# Nanobody edits and their predicted effects on binding to RelE

The target is the addiction module toxin RelE from Enterococcus: MGNSLYSLSIAAQVERDLKEITFYLTELGMYQTNVDQLVNNIFDGLDQLQTHPLSGSPLANKTIIPTEIRYLIIDEYLIFYEVVERAVNVYRILSSKQDFINILKLN

The starting binder is a nanobody (VHH) of 116 residues: QLQLVESGGGLVQAGGSMRLSCAASGSIAGSYLGWHRQAPGKQRELVAAIKDDETKYDDSVKGRFTISRDNTKNTVYLQMNSLKVEDTAVYYCARGFFPPSFTGYWGQGTQVTVSS

Predicted structure:
């Protein structure tokens, strides 16, 4: 019965983030197979969080403001999430090149 | 990497029934697993998806198709009743977190042909 899965709670903004990312990459001329692979890698990351919720890095290492937000790195993107009891709350998927501290209002 | 294998397709007369199976190679908890179909000359469209006990159906199949899962086998089923000629398509098992958007893993597909 080795079932230590955390539940996933994915914010509606995450779907919008992913639509923005895939649209942007398609407009830059990325082949559909490569866009699909990025989406698969992101989904593999979400699976990883269900069994290894602490495998991402604490965001507090990048900010002075206290936060329980963590991030998992998938290619050039970051999955921002928090572990609350037996749930993984996924908040955003953002490019590592964006001002994510400002976007997450942690400044 | 998750792999998905479809089975159960074939030829059936209109009004008939057919059951499709989709076996996943690993855990599908926390995501939707479901069925899309692609008819000749059309784009793939979501037919049905399931996450735990939550289900979603395209309006064109509500009341005729039923999606279910067997967690002990990591397998999802699509029971198709009252089949119509317009249900003819290649049916793909797929995984996503936001159906119908961003379904990243796809099986090889299984042909369903409904004859009049």

The site on RelE is mostly helical, with L8 and I10 contributed by strand structure and A11 by a loop. Its helices offer hydrophobic side chains (V14, L18, V39, F43, L46), acidic ones (E15, D36, D44, D47), the basic K19 and the polar T22, Q32, N40 and Q50.

Every structure and outcome here is a computational prediction, and none comes from an assay. Residues are numbered sequentially along each chain, without an antibody numbering scheme. Each mutant is compared with the parent sequence, meaning the best design up to that point.

## F102I

What happens when F102, in the binder's CDR3 loop, becomes isoleucine?

Result: F102I is predicted to be deleterious. The edit keeps the position hydrophobic but exchanges a flat ring for a smaller, branched side chain. Neither the starting design nor the mutant can be placed reliably on RelE, so no contact explains the difference. The parent sequence stays as it is.

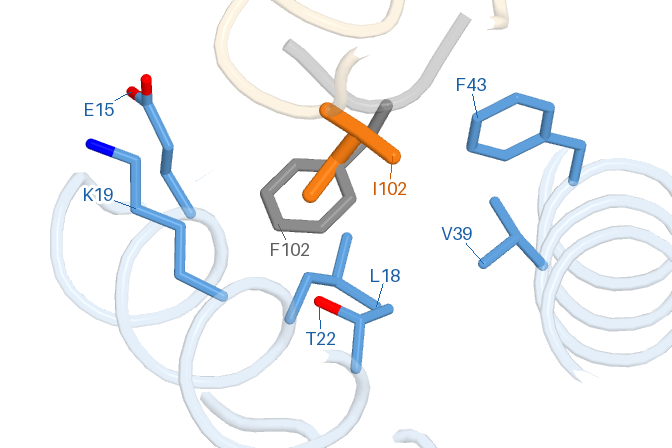
Binder edit F102I, with the old side chain in gray, the new one in orange and target residues E15, L18, K19, T22, V39 and F43 in blue. Throughout, dashed lines are the polar contacts of just the one model drawn; only those that persist from model to model count as bonds in the text.

## R95Y

How does tyrosine fare in place of R95, near the start of CDR3?

Result: Computed binding goes down with R95Y. A flexible, positively charged side chain gives way to a neutral aromatic one. Both complexes are too uncertain to show which property matters, and R95 is retained.

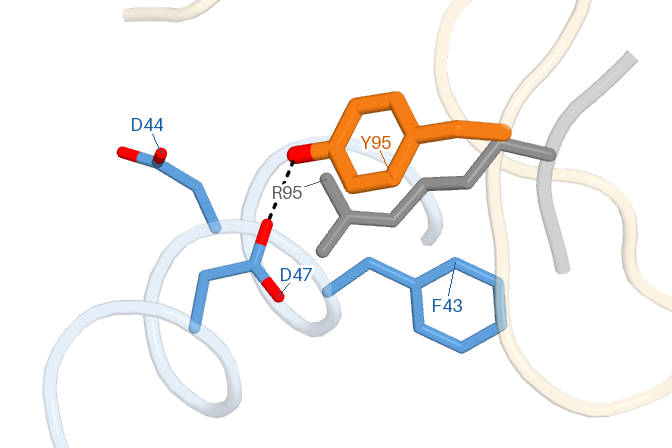
Binder edit R95Y, shown with target residues F43, D44 and D47.

## F102K

What does lysine do at binder position 102?

Result: The F102K mutant is predicted to bind worse and is set aside. Lysine replaces a broad nonpolar face with a mobile chain ending in a positive charge. Lost hydrophobic surface is a possible cause, though there is no dependable binding geometry to check it against.

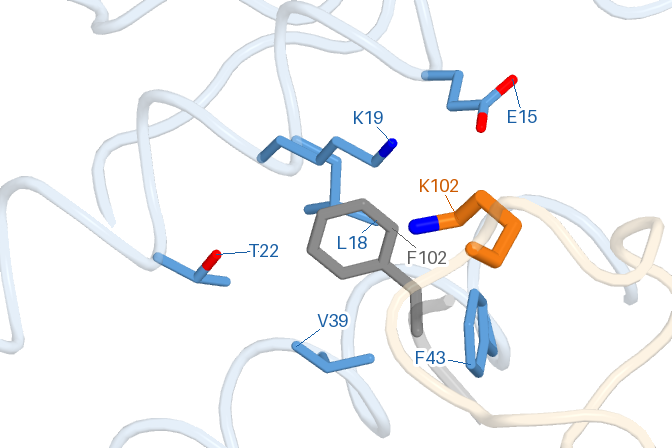
Binder edit F102K, shown with target residues E15, L18, K19, T22, V39 and F43.

## F102E

How does a negative charge at the same position compare with phenylalanine?

Result: F102E is computed to be unfavorable, so F102 stays. Both signs of charge fall short of the ring, which may reflect the cost of taking a charged group out of water. The binder's placement remains uncertain with either residue.

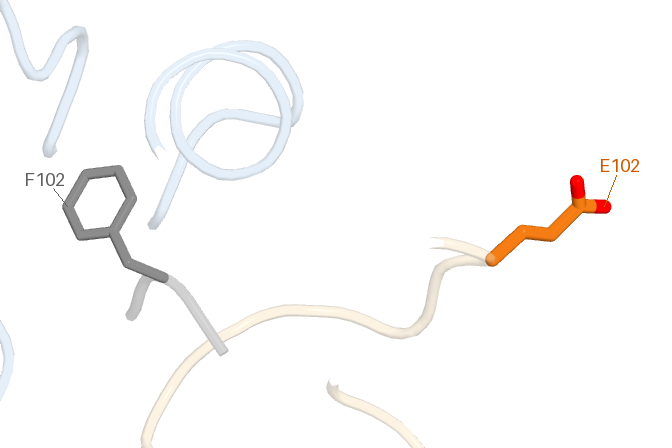
Binder edit F102E, with the old binder laid onto the new pose and no target residue near enough to draw.

## F98K

What follows when another CDR3 phenylalanine, F98, becomes lysine?

Result: F98K lowers computed binding and is not kept. The edit again trades aromatic surface for charge. The ring may be useful for packing, but neither model is firm enough to identify its partners.

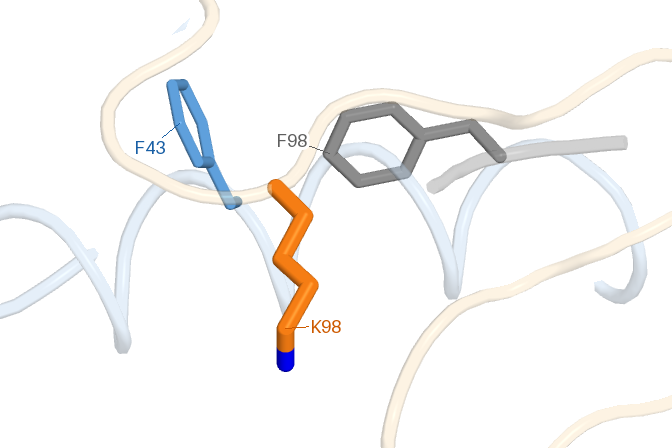
Binder edit F98K and target residue F43, with the old binder laid onto the new pose.

## F102S

Does a small, uncharged serine suit binder position 102?

Result: The F102S mutant is predicted to bind worse. Serine removes most of the side chain's bulk and adds a hydroxyl, so an added charge cannot be the only way to lose ground here. The models offer no trustworthy contacts, and the parent sequence is unchanged.

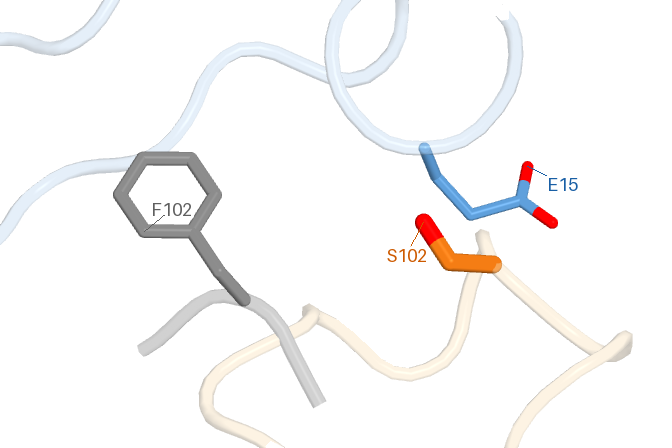
Binder edit F102S and target residue E15, with the old binder superposed on the new pose.

## F102M

What is the effect of methionine in place of the binder's F102?

Result: F102M is predicted to be deleterious and is dropped. Methionine is nonpolar and flexible, so hydrophobicity alone does not seem to replace phenylalanine in this sequence. Since neither version settles convincingly on RelE, that inference is tentative.

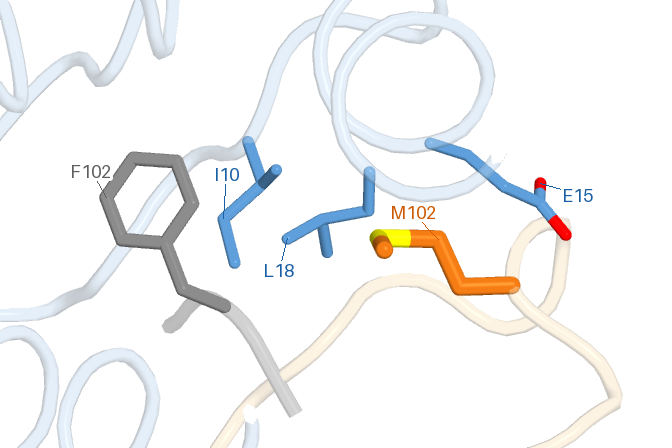
Binder edit F102M and target residues I10, E15 and L18, with the old binder superposed on the new pose.

## R95V

How does the binder respond to valine at position 95?

Result: Computed binding goes down with R95V, and arginine stays. Valine and tyrosine differ greatly in size, but both lack arginine's charge. That suggests a role for the charge, although these uncertain complexes cannot establish one.

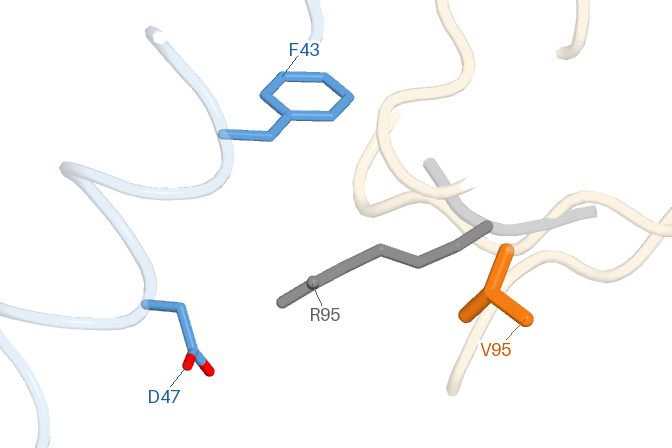
Binder edit R95V, shown with target residues F43 and D47.

## T103A

What happens when T103 in CDR3 is trimmed to alanine?

Result: The T103A mutant is predicted to bind far better and becomes the parent sequence. The binder now has a well-defined position on RelE, yet A103 itself makes no consistent contact with the target, so direct contacts do not explain the gain.

One possibility lies in the shape of the loop. Threonine branches close to the backbone and carries a hydroxyl, and removing those features may let CDR3 present its other side chains to RelE more readily.

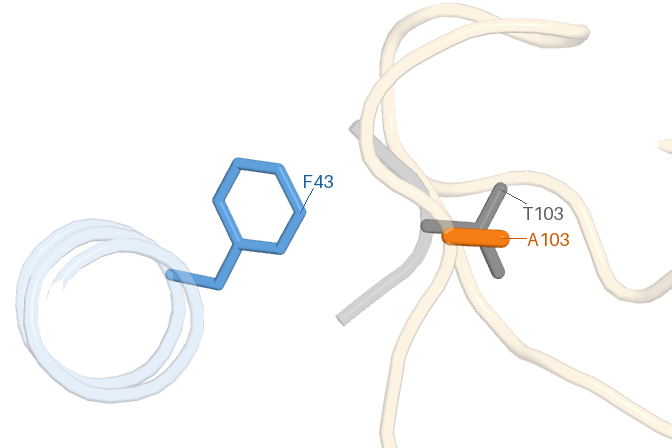
Binder edit T103A, shown with target residue F43.

## F97G

With A103 in place, what does glycine do at CDR3 position 97?

Result: F97G is computed to be strongly unfavorable. In the parent sequence, the F97 ring rests against the target's L8, I10, F43 and L46, a hydrophobic patch that spans strand and helix. Glycine has no side chain to cover it and also loosens the backbone. Either effect could explain why the mutant no longer has a reliable placement. F97 is kept.

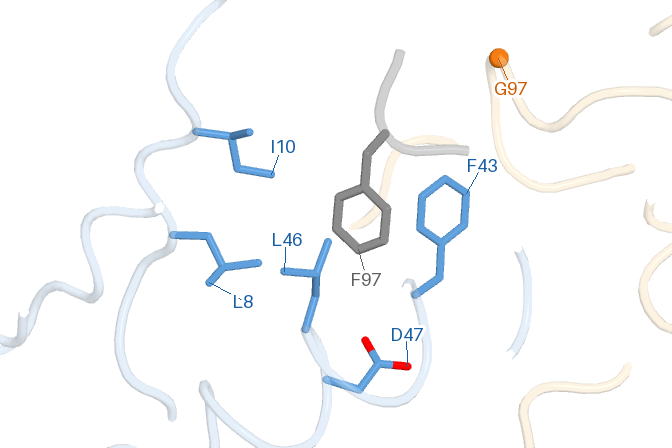
Binder edit F97G and target residues L8, I10, F43, L46 and D47, with the mutant laid onto the earlier design's pose.

## R95N

How does a polar asparagine compare with the binder's R95?

Result: Computed binding falls sharply with R95N. Arginine forms a salt bridge with the target's D47, whereas the mutant's position on RelE is unresolved. Asparagine can donate hydrogen bonds, but it is shorter and neutral, so it probably lacks both the reach and the charge for this pairing. The edit is discarded.

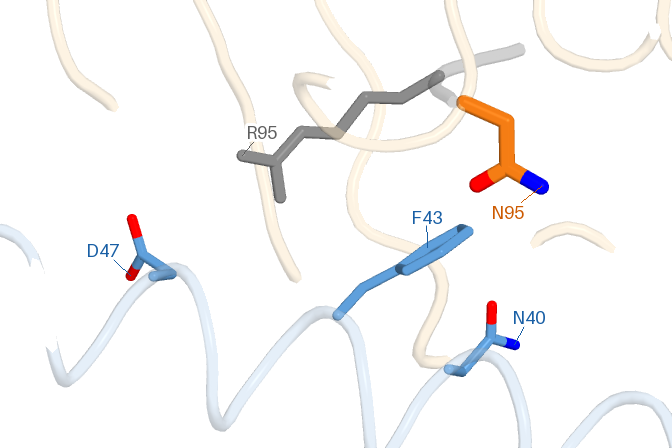
Binder edit R95N, shown with target residues N40, F43 and D47.

## F97V

What if the binder's F97 becomes valine, another hydrophobic residue?

Result: The F97V mutant is predicted to bind far worse and is not carried forward. The defined interface, with the ring against target residues L8, I10, F43 and L46, gives way to an uncertain one. Valine does not share glycine's flexibility, so the simplest reading of both mutants is that this patch needs a large nonpolar side chain to span it.

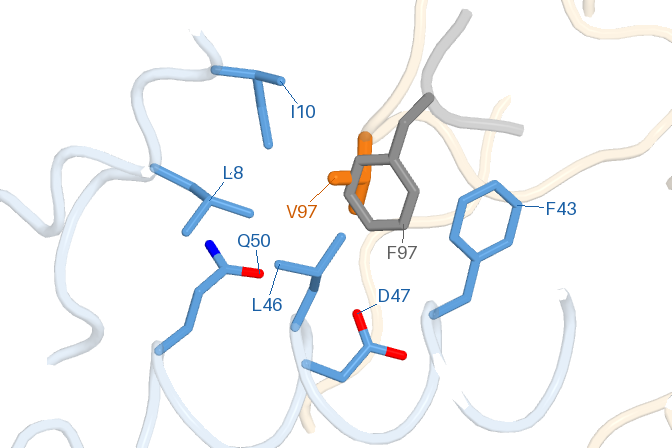
Binder edit F97V, shown with target residues L8, I10, F43, L46, D47 and Q50.

## R95Y with A103

How does R95Y fare now that the binder carries A103?

Result: R95Y is predicted to be strongly deleterious. Tyrosine cannot reproduce the salt bridge to the target's D47, and the mutant has no clear binding orientation. Aromatic, small nonpolar and polar replacements have all fallen short, which points to arginine's long reach and positive charge as the useful features. R95 remains.

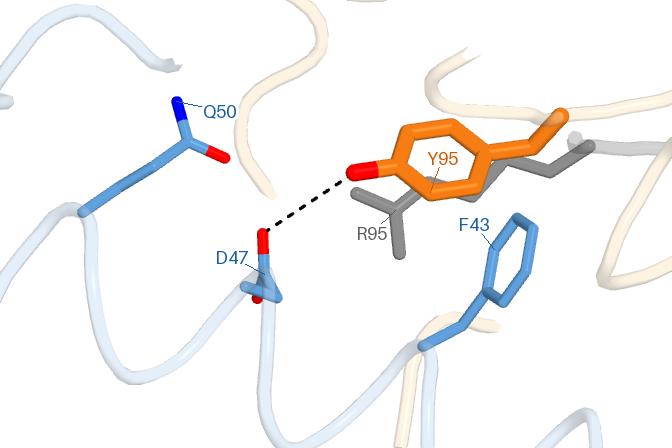
Binder edit R95Y, shown with target residues F43, D47 and Q50.

## F102I with A103

What does F102I do in the binder that carries A103?

Result: Computed binding goes up, and F102I joins the parent sequence. F102 lies against the target's L18, K19, T22, V39 and F43, while I102 keeps only L18, K19 and V39. Elsewhere, the binder's framework residue Q1 gains a hydrogen bond to target Q37 and packing against N40 and D44.

The smaller side chain may let the binder settle differently while still covering hydrophobic surface. The same edit is computed to be unfavorable alongside T103, so its value depends on the neighboring residue.

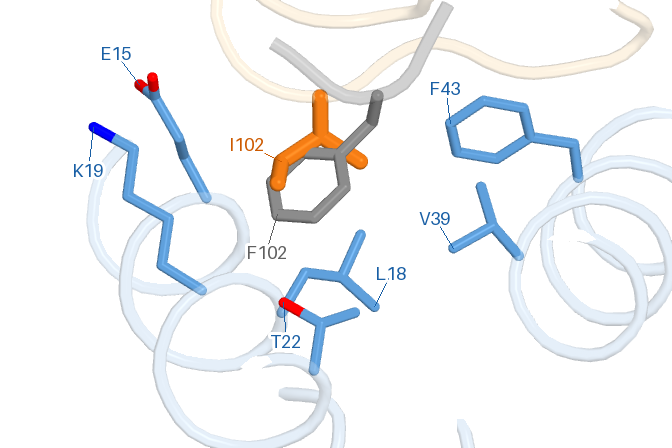
Binder edit F102I, shown with target residues E15, L18, K19, T22, V39 and F43.

## S27T

What comes of changing S27, in the binder's CDR1, to threonine?

Result: S27T is predicted to be neutral. Serine has no lasting contact with RelE, and threonine only grazes the target's D47. An extra methyl group at the rim of the interface seems to matter little, and the parent sequence keeps S27.

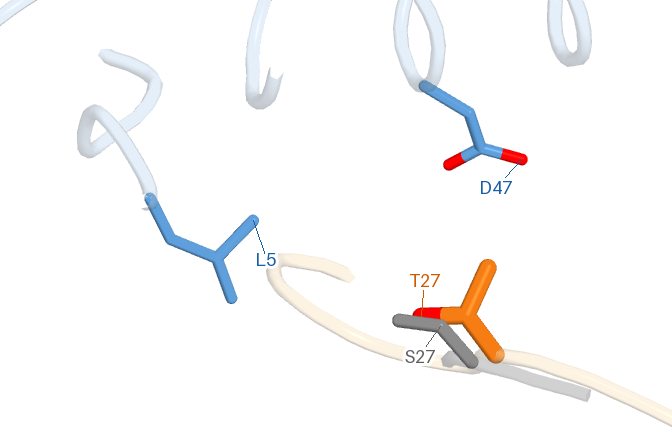
Binder edit S27T, shown with target residues L5 and D47.

## Y105W

How does tryptophan compare with Y105, at the end of CDR3?

Result: The Y105W mutant is predicted to bind worse. Y105 packs against the target's N40 and F43, and hydrogen bonds to D44 and to the backbone of N40 and D44. Its own backbone also bonds to N40.

W105 keeps that last bond, a bond to D44 and the packing, which now includes D44. However, the bonds to the target's backbone disappear, as do binder Q1's contacts with target Q37, N40 and D44. The bulkier indole probably cannot match the geometry of tyrosine's ring and hydroxyl, and Y105 stays.

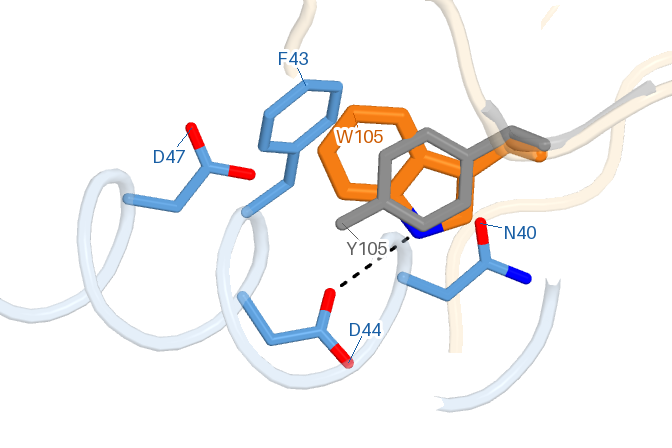
Binder edit Y105W, shown with target residues N40, F43, D44 and D47.

## Y105T

What does threonine, which also has a hydroxyl, do at binder position 105?

Result: Y105T is computed to be highly unfavorable and is rejected. In place of tyrosine's network with the target's N40, F43 and D44, threonine offers only a hydrogen bond to N40. Binder Q1 also loses its bond to target Q37 and its packing against N40. The larger drop than with tryptophan suggests that the ring matters both for packing and for holding a polar group within reach of D44.

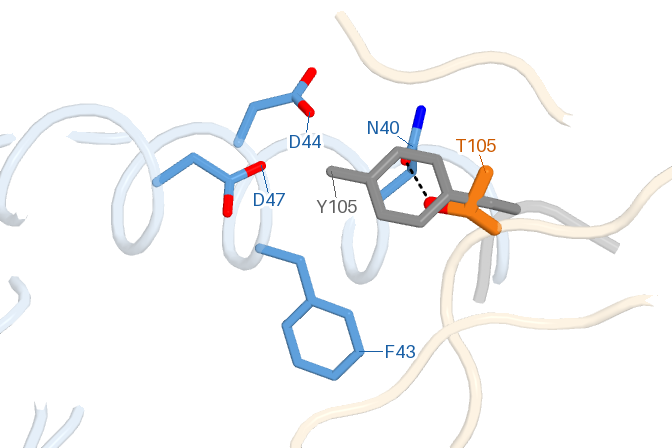
Binder edit Y105T, shown with target residues N40, F43, D44 and D47.

## P100S

What happens when P100, in the middle of CDR3, becomes serine?

Result: P100S is predicted to be beneficial and is carried forward. Proline makes no persistent target contact, whereas serine hydrogen bonds to the target's E15. Serine brings a hydroxyl and a backbone NH, both suitable donors for a carboxylate, and it relaxes proline's constraint on the loop.

Framework contacts shift too. The binder's R44 gains packing against target Q32 and a salt bridge with D36, and the binder's W106 also meets D36. Binder Q1 gives up its bond to target Q37 and its packing against N40 and D44. The gain may come from the new hydrogen bond, this wider adjustment, or both.

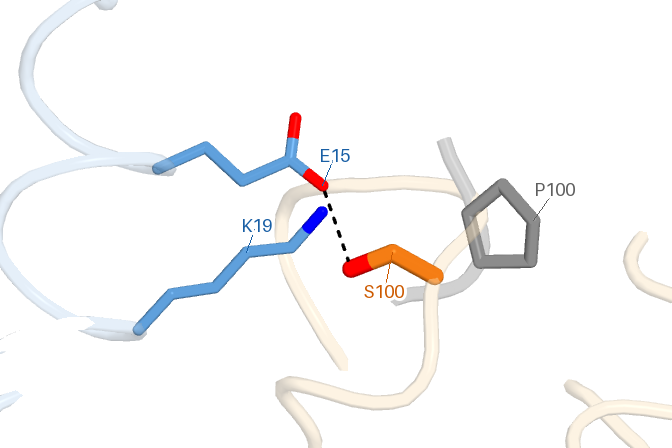
Binder edit P100S, shown with target residues E15 and K19.

## P100S, F102I and T103A together

The best design in the series carries these three CDR3 edits and is predicted to bind far better than the start, with a confidently modelled interface.

Its sequence is: QLQLVESGGGLVQAGGSMRLSCAASGSIAGSYLGWHRQAPGKQRELVAAIKDDETKYDDSVKGRFTISRDNTKNTVYLQMNSLKVEDTAVYYCARGFFPSSIAGYWGQGTQVTVSS

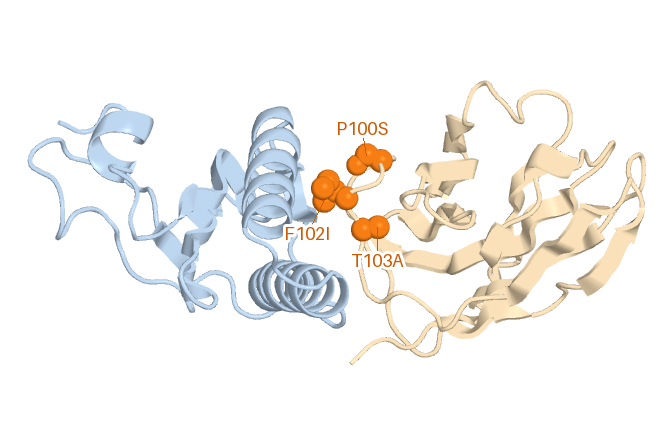
The whole final complex, with the target in pale blue, the binder in pale orange and the side chains that differ from the start as orange spheres.

## What does RelE want from a binder?

The predictions favor a CDR3 that covers RelE's hydrophobic surface with large nonpolar side chains. Binder F97 spans target L8, I10, F43 and L46, while binder F98 lies against I10, V14, E15 and L18. At binder position 102, isoleucine packs against target L18 and K19 and is preferred to phenylalanine once position 103 is alanine. That small alanine appears to help indirectly.

They also favor partners for the target's acidic residues. Binder R95 supplies a long, positive side chain for D47, Y105 supplies a ring and hydroxyl for N40, F43 and D44, and S100 supplies a small hydrogen bond donor for E15. In the final model, framework residues R44 and W106 meet target D36 and Q1 hydrogen bonds to target D44, although no mutant tests these three directly.

The predictions disfavor shrinking the binder's F97, removing the charge of R95, replacing Y105 with tryptophan or threonine, and keeping threonine at 103. Lysine at 98, and lysine, glutamate, serine or methionine at 102, are also computed to be unfavorable, but that evidence comes only from the poorly placed starting design. As F102I shows, an edit's predicted effect can reverse when a neighboring residue changes.